# Shaping a minibinder along a strand and helix of an Lrp/AsnC regulator

Let's begin with a phenylalanine. It sits on a beta strand of our target, an Lrp/AsnC family transcriptional regulator from Streptomyces, and that strand and a neighboring helix form the site for a 65-residue minibinder. Every structure and binding effect here was computed, and none has been tested at the bench.

The target sequence: MTSVEPAQRVGLTTGPCLRRVQRLEADGVIRGYRAVVDPTAVGRSFEVLIDLSLEAQDAETVERFEQILAQAGEVIELRRLFGSPDYFVRVAVTDLAAYETFLSRHVMTIPRIKNVTSHFTMKTVKPA

The starting binder: GPRFRFGGFDSYEELIERLARENGGPESLARMRAAYAEMRDEVDDLFNLSAQFRLMRRLQEILAA

Backbone model:
Amino acid sequence: MTSVEPAQRVGLTTGPCLRRVQRLEADGVIRGYRAVVDPTAVGRSFEVLIDLSLEAQDAETVERFEQILAQAGEVIELRRLFGSPDYFVRVAVTDLAAYETFLSRHVMTIPRIKNVTSHFTMKTVKPA
Amino acid sequence: GPRFRFGGFDSYEELIERLARENGGPESLARMRAAYAEMRDEVDDLFNLSAQFRLMRRLQEILAA
């Protein structure tokens, strides 16, 4: 069997590809890797987008709010916004009941939250 | 505590009308309106998380039937 064509070039084809990926990682162009999974398989089929406002934006209130929500496993995206609302939050849970539990457990226990507006996703037209 | 709302709607009446148009029909519209009318005082209190979620579960049940 002549393996000169494809098999003999294994080092050349793998080596240059690996070096290009390593360069992108070193340059910060590739910042990491993650698997894309079926949300239903991991209990995340129900997404809610949340607009959230605080009563006050002092450092203590902001720090505590951000610490609590950033650590919550249901929160898959948390952004502090300029203007109103103060925060955008993306939550993924199993269903409506699980979302109510999330609000009771994590949001209602944080002092100085003023408004919570929940936007339910009817259809994902273009996934992230 | 915080005020809780569902976005994209100015009122539960508007939410119900849209749900009926997109997911149901005239029969489900009438049933959802009746459910809201029964619970109006509780769910219009934006601090009452549990009442608002009870209404939402009831609307889901109506639409699933």

In the starting model, binder residues Arg3, Arg5 and Gly7 made backbone hydrogen bonds along the target strand, from Lys114 to Ser118. The binder's third helix lay across the target helix, while binder Phe6 and Met56 both met that phenylalanine, target Phe120. Each variant was made from the best design so far, which I'll call the parent.

## Arg3Thr + Phe47Tyr

Arg3, on the binder's first strand, paired through its backbone with target Lys114 and Val116. Phe47, in a binder loop, had no steady contact. In simulations of the complex, Arg3Thr + Phe47Tyr was predicted to bind more favorably than the parent, and both replacements were carried forward.

Thr3 kept the pairing and added a hydrogen bond to target Asn115, while Tyr47 stayed off the interface. Threonine suits strands and plausibly helped, but neither replacement was tried alone.

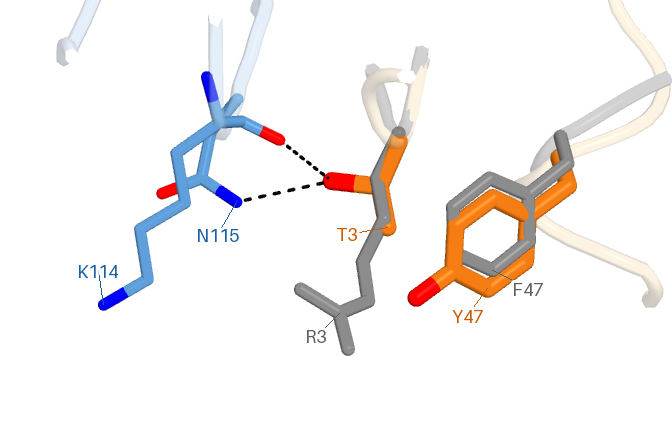
Arg3Thr + Phe47Tyr with target Lys114 and Asn115, showing old side chains in gray, new ones in orange and target residues in blue. The close-ups each come from a single predicted structure, whose polar contacts are dashed; the description keeps to bonds found in a majority of the models.

## Phe6Leu + Ser50Leu

On the binder strand, Phe6 rested against target Ser118 and Phe120, and in the third helix Ser50 grazed target Glu100. On this prediction, Phe6Leu + Ser50Leu would make binding much weaker, so the parent stayed.

The model found no reliable placement. Leucine may have fitted poorly at position 6 or crowded the target helix at position 50.

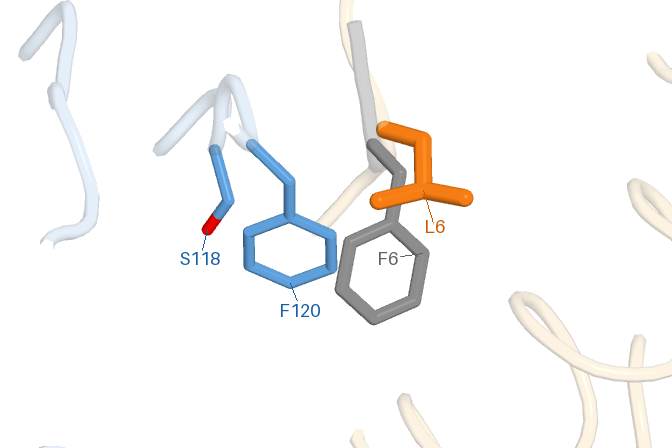
Phe6Leu with target Ser118 and Phe120.

## Arg57Phe

Arg57, in the binder's third helix, formed a salt bridge with target Glu100. The Arg57Phe variant was predicted to bind about as tightly as the parent and was not kept.

The new ring lay against target Leu96 and Ala97. Nonpolar contact may have roughly repaid the lost charge pair.

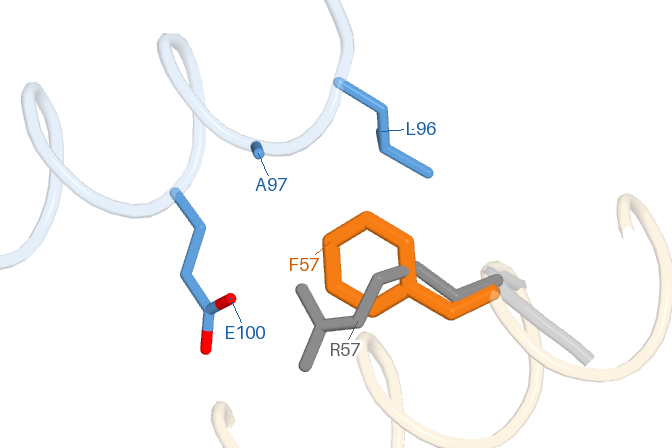
Arg57Phe with target Leu96, Ala97 and Glu100.

## Thr3Ser

Binder Thr3 paired with the target strand and hydrogen-bonded to its Asn115. What happened to computed binding with Thr3Ser? It stayed about level, and threonine remained.

Serine preserved the backbone pairing but lost the Asn115 bond, and binder Leu49 left target Met108. That suggests the Asn115 bond was worth little by itself.

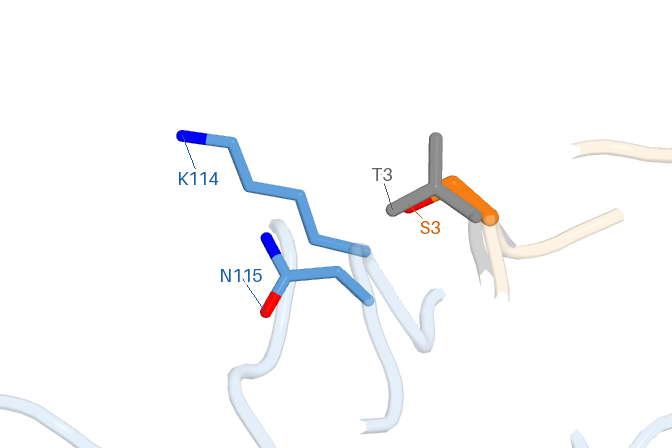
Thr3Ser with target Lys114 and Asn115.

## Phe6Tyr

Now add a hydroxyl to binder Phe6, the ring beside target Ser118 and Phe120. Against the target, Phe6Tyr made for a far worse predicted binder, and it was dropped.

There was no dependable complex to inspect. Perhaps the hydroxyl lacked room or a hydrogen-bonding partner.

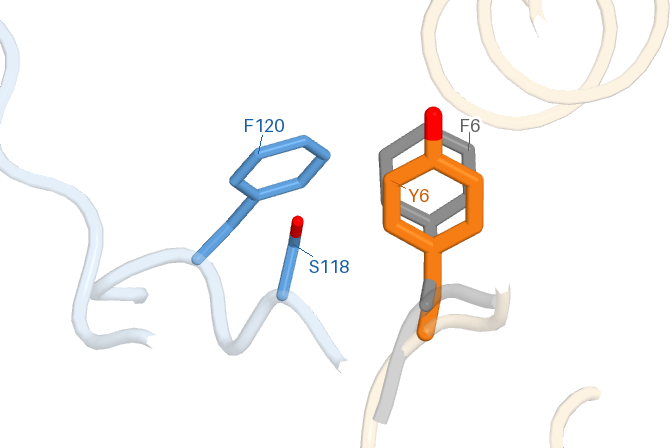
Phe6Tyr with target Ser118 and Phe120.

## Phe6Val

Next, that same binder ring, touching target Ser118 and Phe120, gave way to a small branched side chain. In the modeled complex, Phe6Val was expected to bind more favorably than the parent and took its place.

Val6 still reached Phe120, though no longer Ser118, and binder Pro2 gained contact with target Lys114 and Val116. Valine favors strands, and its smaller size may have let this one settle more comfortably.

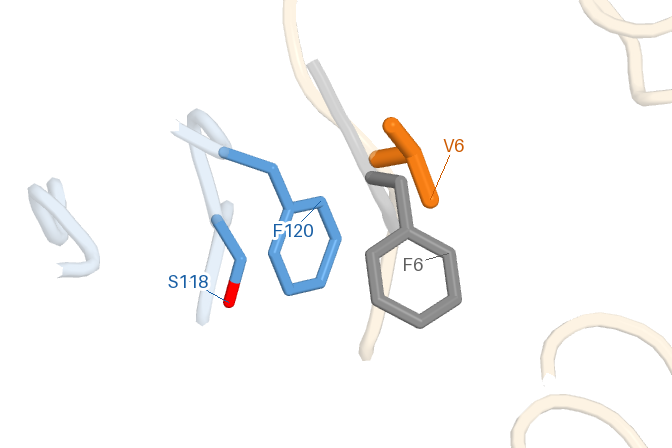
Phe6Val with target Ser118 and Phe120.

## Phe4His + Gly25Ser

From the binder strand, Phe4 touched target Leu103, Met108, Val116 and Ser118. Gly25, in a binder loop, had no lasting contact. By this prediction, Phe4His + Gly25Ser would leave binding much the same, and neither was adopted.

His4 kept Val116 and hydrogen-bonded to Ser118, but gave up Leu103 and Met108. Among other shifts, binder Arg18 reached target Met122. Polar gains may have balanced nonpolar losses.

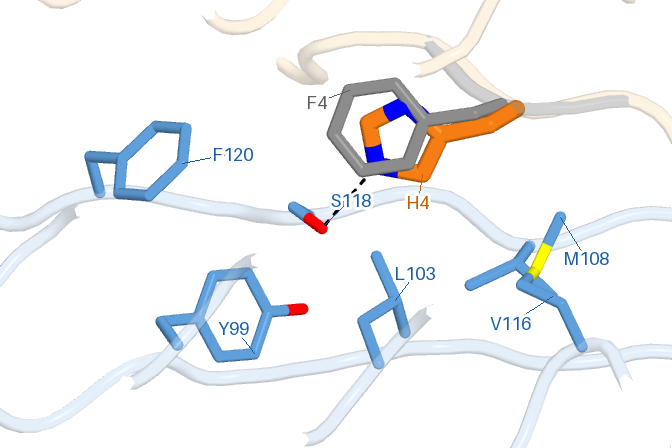
Phe4His with target residues including Leu103, Met108, Val116 and Ser118.

## Phe4Trp + Gly8Tyr

Here two binder residues grew: Phe4, lying between target Leu103 and Val116, and loop residue Gly8, which brushed target His119. The variant was expected to bind far less tightly than the parent and was set aside.

No trustworthy pose emerged. Tryptophan may have been too bulky, or the loop may have needed glycine's flexibility.

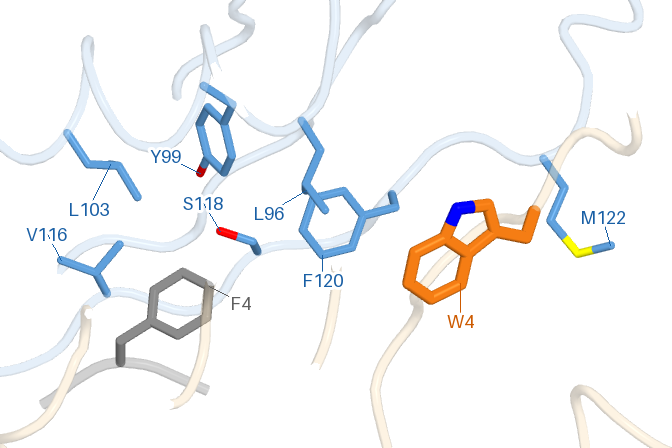
Phe4Trp laid onto the parent's pose, with target residues including Leu103, Val116 and Phe120.

## Phe4Ile + Phe53Lys

Phe53, in the binder's third helix, lay against target Leu96, Tyr99, Glu100 and Leu103, sharing Leu103 with binder Phe4. With Phe4Ile + Phe53Lys, predicted binding fell sharply, and the parent stood.

The binder could not be placed with confidence. A charge on that largely nonpolar patch is a likely culprit, though losing the ring at position 4 could also have mattered.

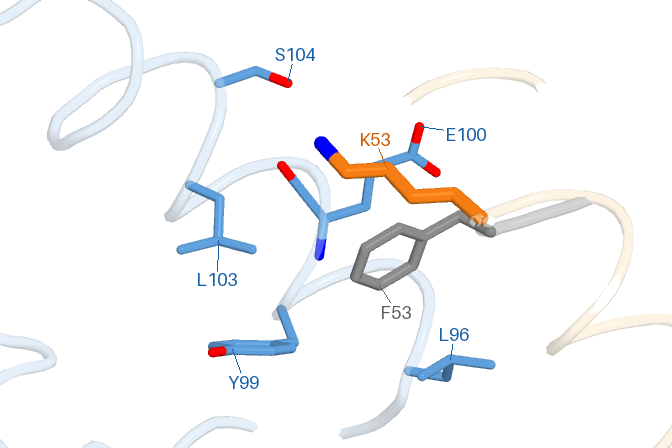
Phe53Lys laid onto the parent's pose, with target Leu96, Tyr99, Glu100, Leu103 and Ser104.

## Pro2Lys + Leu49Ala

Pro2, just before the binder strand, nestled against target Met108, Ile113, Lys114 and Val116. Leu49, in the binder's third helix, covered target Leu103 and Met108. Pro2Lys + Leu49Ala made for a much worse binder in the calculation and was discarded.

Lys2 retained only Ile113, and Ala49 scarcely reached Met108. A new backbone hydrogen bond from binder Gly8 to target Ser118 apparently could not offset the lost nonpolar coverage.

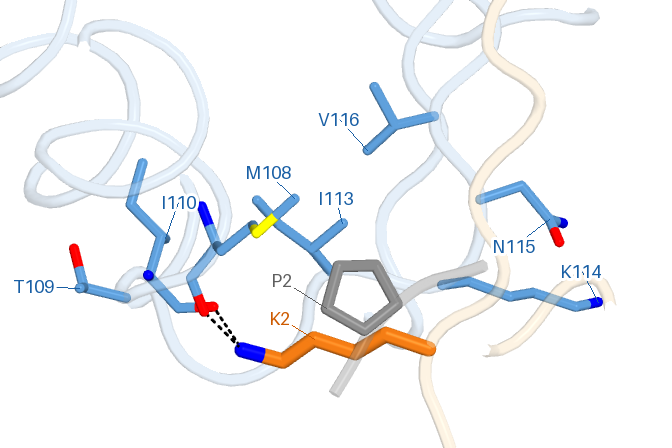
Pro2Lys with target residues including Met108, Ile113, Lys114 and Val116.

## Gly1Leu + Phe53Asn

Gly1, at the binder's tip, skimmed target Ile113, while binder Phe53 covered the target helix around Tyr99 and Leu103. In simulations, Gly1Leu + Phe53Asn was predicted to bind far less favorably than the parent, which was retained.

The pose was unresolved. Small, polar asparagine seems a poor substitute for that ring, although the effect of Leu1 cannot be separated out.

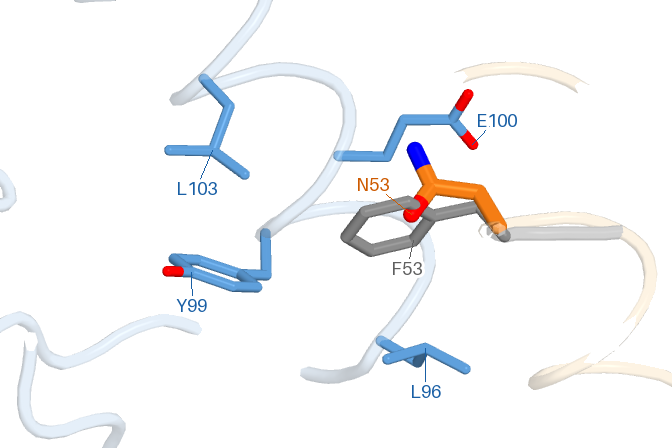
Phe53Asn laid onto the parent's pose, with target Leu96, Tyr99, Glu100 and Leu103.

## Phe53Tyr + Met56Val

Both replacements fell in the binder's third helix, where Phe53 faced the target helix and Met56 reached target Phe120. On this prediction, the pair would weaken binding greatly, and it went no further.

No convincing arrangement was found. Tyrosine's hydroxyl may have been hard to accommodate, or valine, shorter and less suited to helices, may have failed to stand in for methionine.

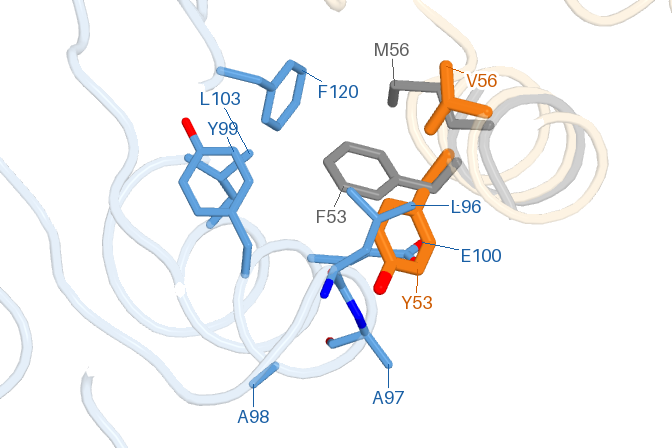
Phe53Tyr + Met56Val laid onto the parent's pose, with target residues including Leu96, Tyr99, Leu103 and Phe120.

## Phe4His

Now take histidine alone in place of binder Phe4, which touched target Leu103, Met108, Val116 and Ser118. This variant was computed to bind about as tightly as the parent, so Phe4 stayed.

His4 touched Leu103 and Val116 and hydrogen-bonded to Ser118. Binder Leu49 shifted from target Met108 to Ser104, binder Phe53 gained target Phe120, and binder Pro2 lost target Lys114 and Val116. It looked like an even trade.

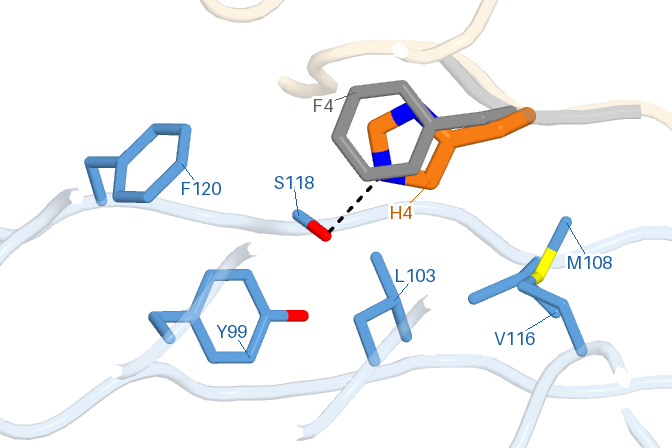
Phe4His with target residues including Leu103, Val116 and Ser118.

## Leu59Phe

Leu59 sat in the binder's third helix without any steady target contact. What did Leu59Phe do to modeled binding? It dropped steeply, and leucine was kept.

Phe59 made no steady contact either, yet binder Pro2 lost target Lys114 and Val116, and binder Phe4 lost target Ser118. The contacts hardly explain so large a fall, but the ring may have disturbed the binder's own packing.

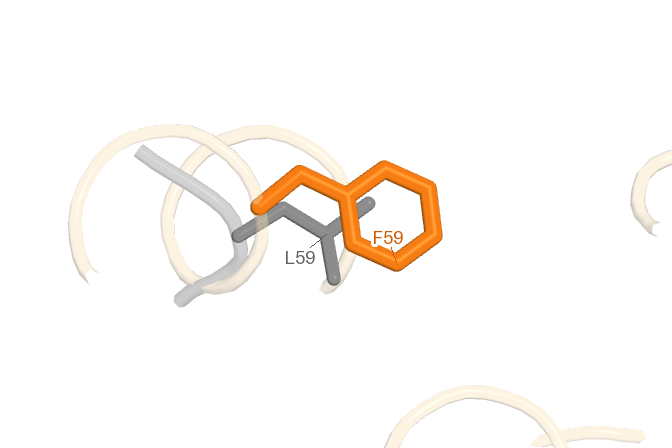
Leu59Phe, with no target residue close enough to be drawn.

## Phe4Leu + Leu49Ile

Binder Phe4 and Leu49 both leaned on target Leu103 and Met108, and their replacements were also nonpolar. Against the target, Phe4Leu + Leu49Ile made for a worse predicted binder and was not carried forward.

Leu4 touched only target Val116, and Ile49 only Met108. Neither reached Leu103, suggesting that shape mattered as well as hydrophobicity.

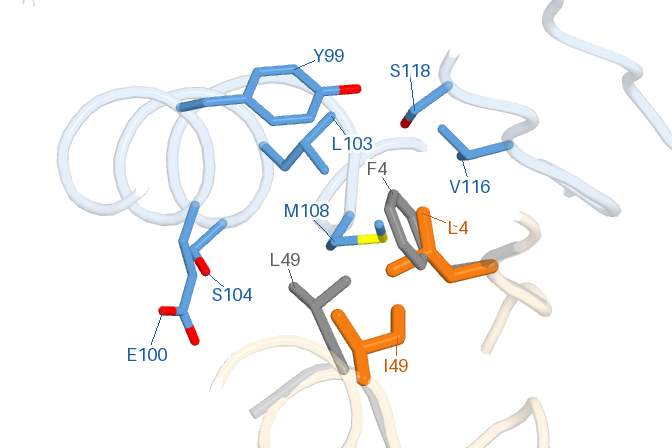
Phe4Leu + Leu49Ile with target residues including Leu103, Met108 and Val116.

## Phe4His + Val6Phe

On the same face of the binder strand, Phe4 spanned target Leu103, Met108, Val116 and Ser118, and Val6 touched target Phe120. In simulations, Phe4His + Val6Phe was predicted to bind more favorably than the parent and succeeded it.

His4 touched Val116 and hydrogen-bonded to Ser118, while the restored Phe6 met Ser118 and Phe120. Binder Leu49 traded target Met108 for Ser104. Remember that histidine alone had changed little, and that valine had beaten phenylalanine beside Phe4. The positions therefore appear coupled, perhaps because the smaller histidine left room for a ring at position 6.

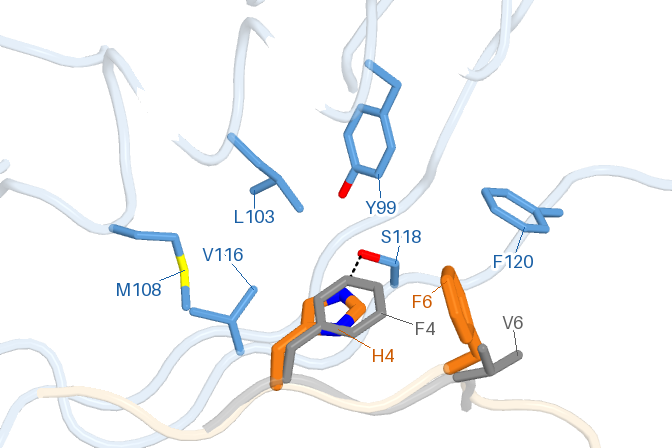
Phe4His + Val6Phe with target residues including Val116, Ser118 and Phe120.

## Leu49Lys + Phe53Leu

Binder Leu49 now rested on target Leu103 and Ser104, and binder Phe53 on target Leu96, Tyr99, Glu100 and Leu103. On this prediction, Leu49Lys + Phe53Leu would make binding far weaker, and the parent remained.

Lys49 kept its neighbors, reached target Met108 and hydrogen-bonded to Ser104, but Leu53 lost Leu96 and Leu103. Reduced coverage of the helix, a charge beside nonpolar residues, or both could account for the decline.

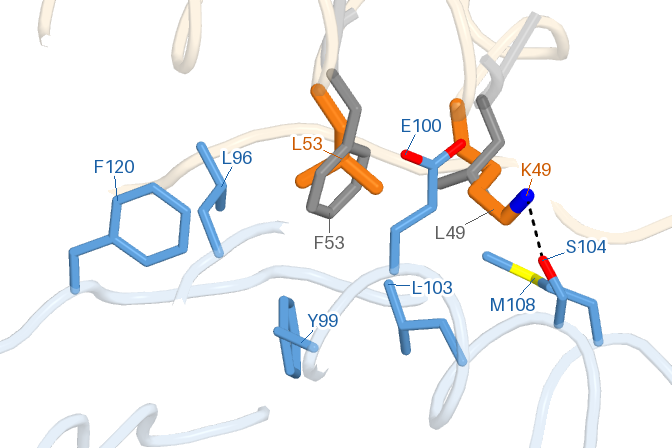
Leu49Lys + Phe53Leu with target residues including Leu96, Leu103, Ser104 and Met108.

## What this target wants from a binder

The best design overall came from the Phe4His + Val6Phe variant and was predicted to bind far better than the start, with a confidently modeled interface. Because position 6 had returned to phenylalanine, its net change was Arg3Thr + Phe4His + Phe47Tyr.

Its sequence: GPTHRFGGFDSYEELIERLARENGGPESLARMRAAYAEMRDEVDDLYNLSAQFRLMRRLQEILAA

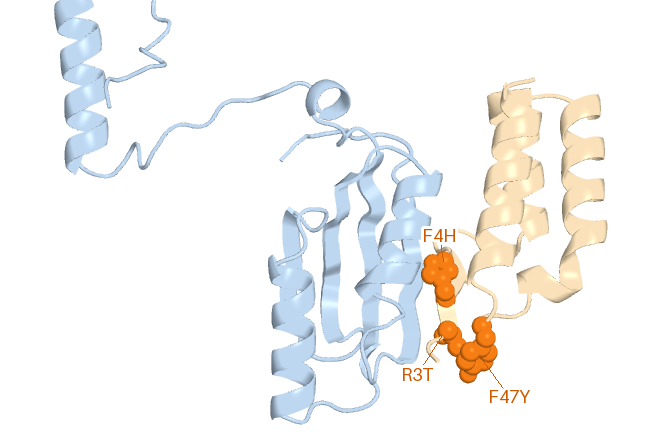
The whole final complex, with the target in pale blue, the binder in pale orange and side chains that differ from the start as orange spheres.

So what did the predictions favor? First, they favored a binder strand whose backbone, through positions 3, 5 and 7, paired with target Lys114, Val116 and Ser118. Threonine and serine served about equally at position 3. Positions 4 and 6 were best chosen together, with His4 hydrogen-bonding to target Ser118 and Phe6 against target Phe120. When position 4 was phenylalanine, valine was preferred at 6.

Second, they favored keeping the binder's nonpolar cover: Pro2 by target Met108 and Ile113, Leu49 on target Leu103, Phe53 across the target helix and Met56 on target Phe120. Every variant that replaced Phe53 fared far worse, though each carried another replacement too. Binder position 57 accepted either a salt-bridging arginine or a nonpolar ring.

Finally, the predictions argued against tyrosine at binder position 6 and phenylalanine at 59. Less certainly, since the evidence came from paired replacements, they discouraged tryptophan or aliphatic residues at 4, and shortening, reshaping or charging the side chains that covered the target helix.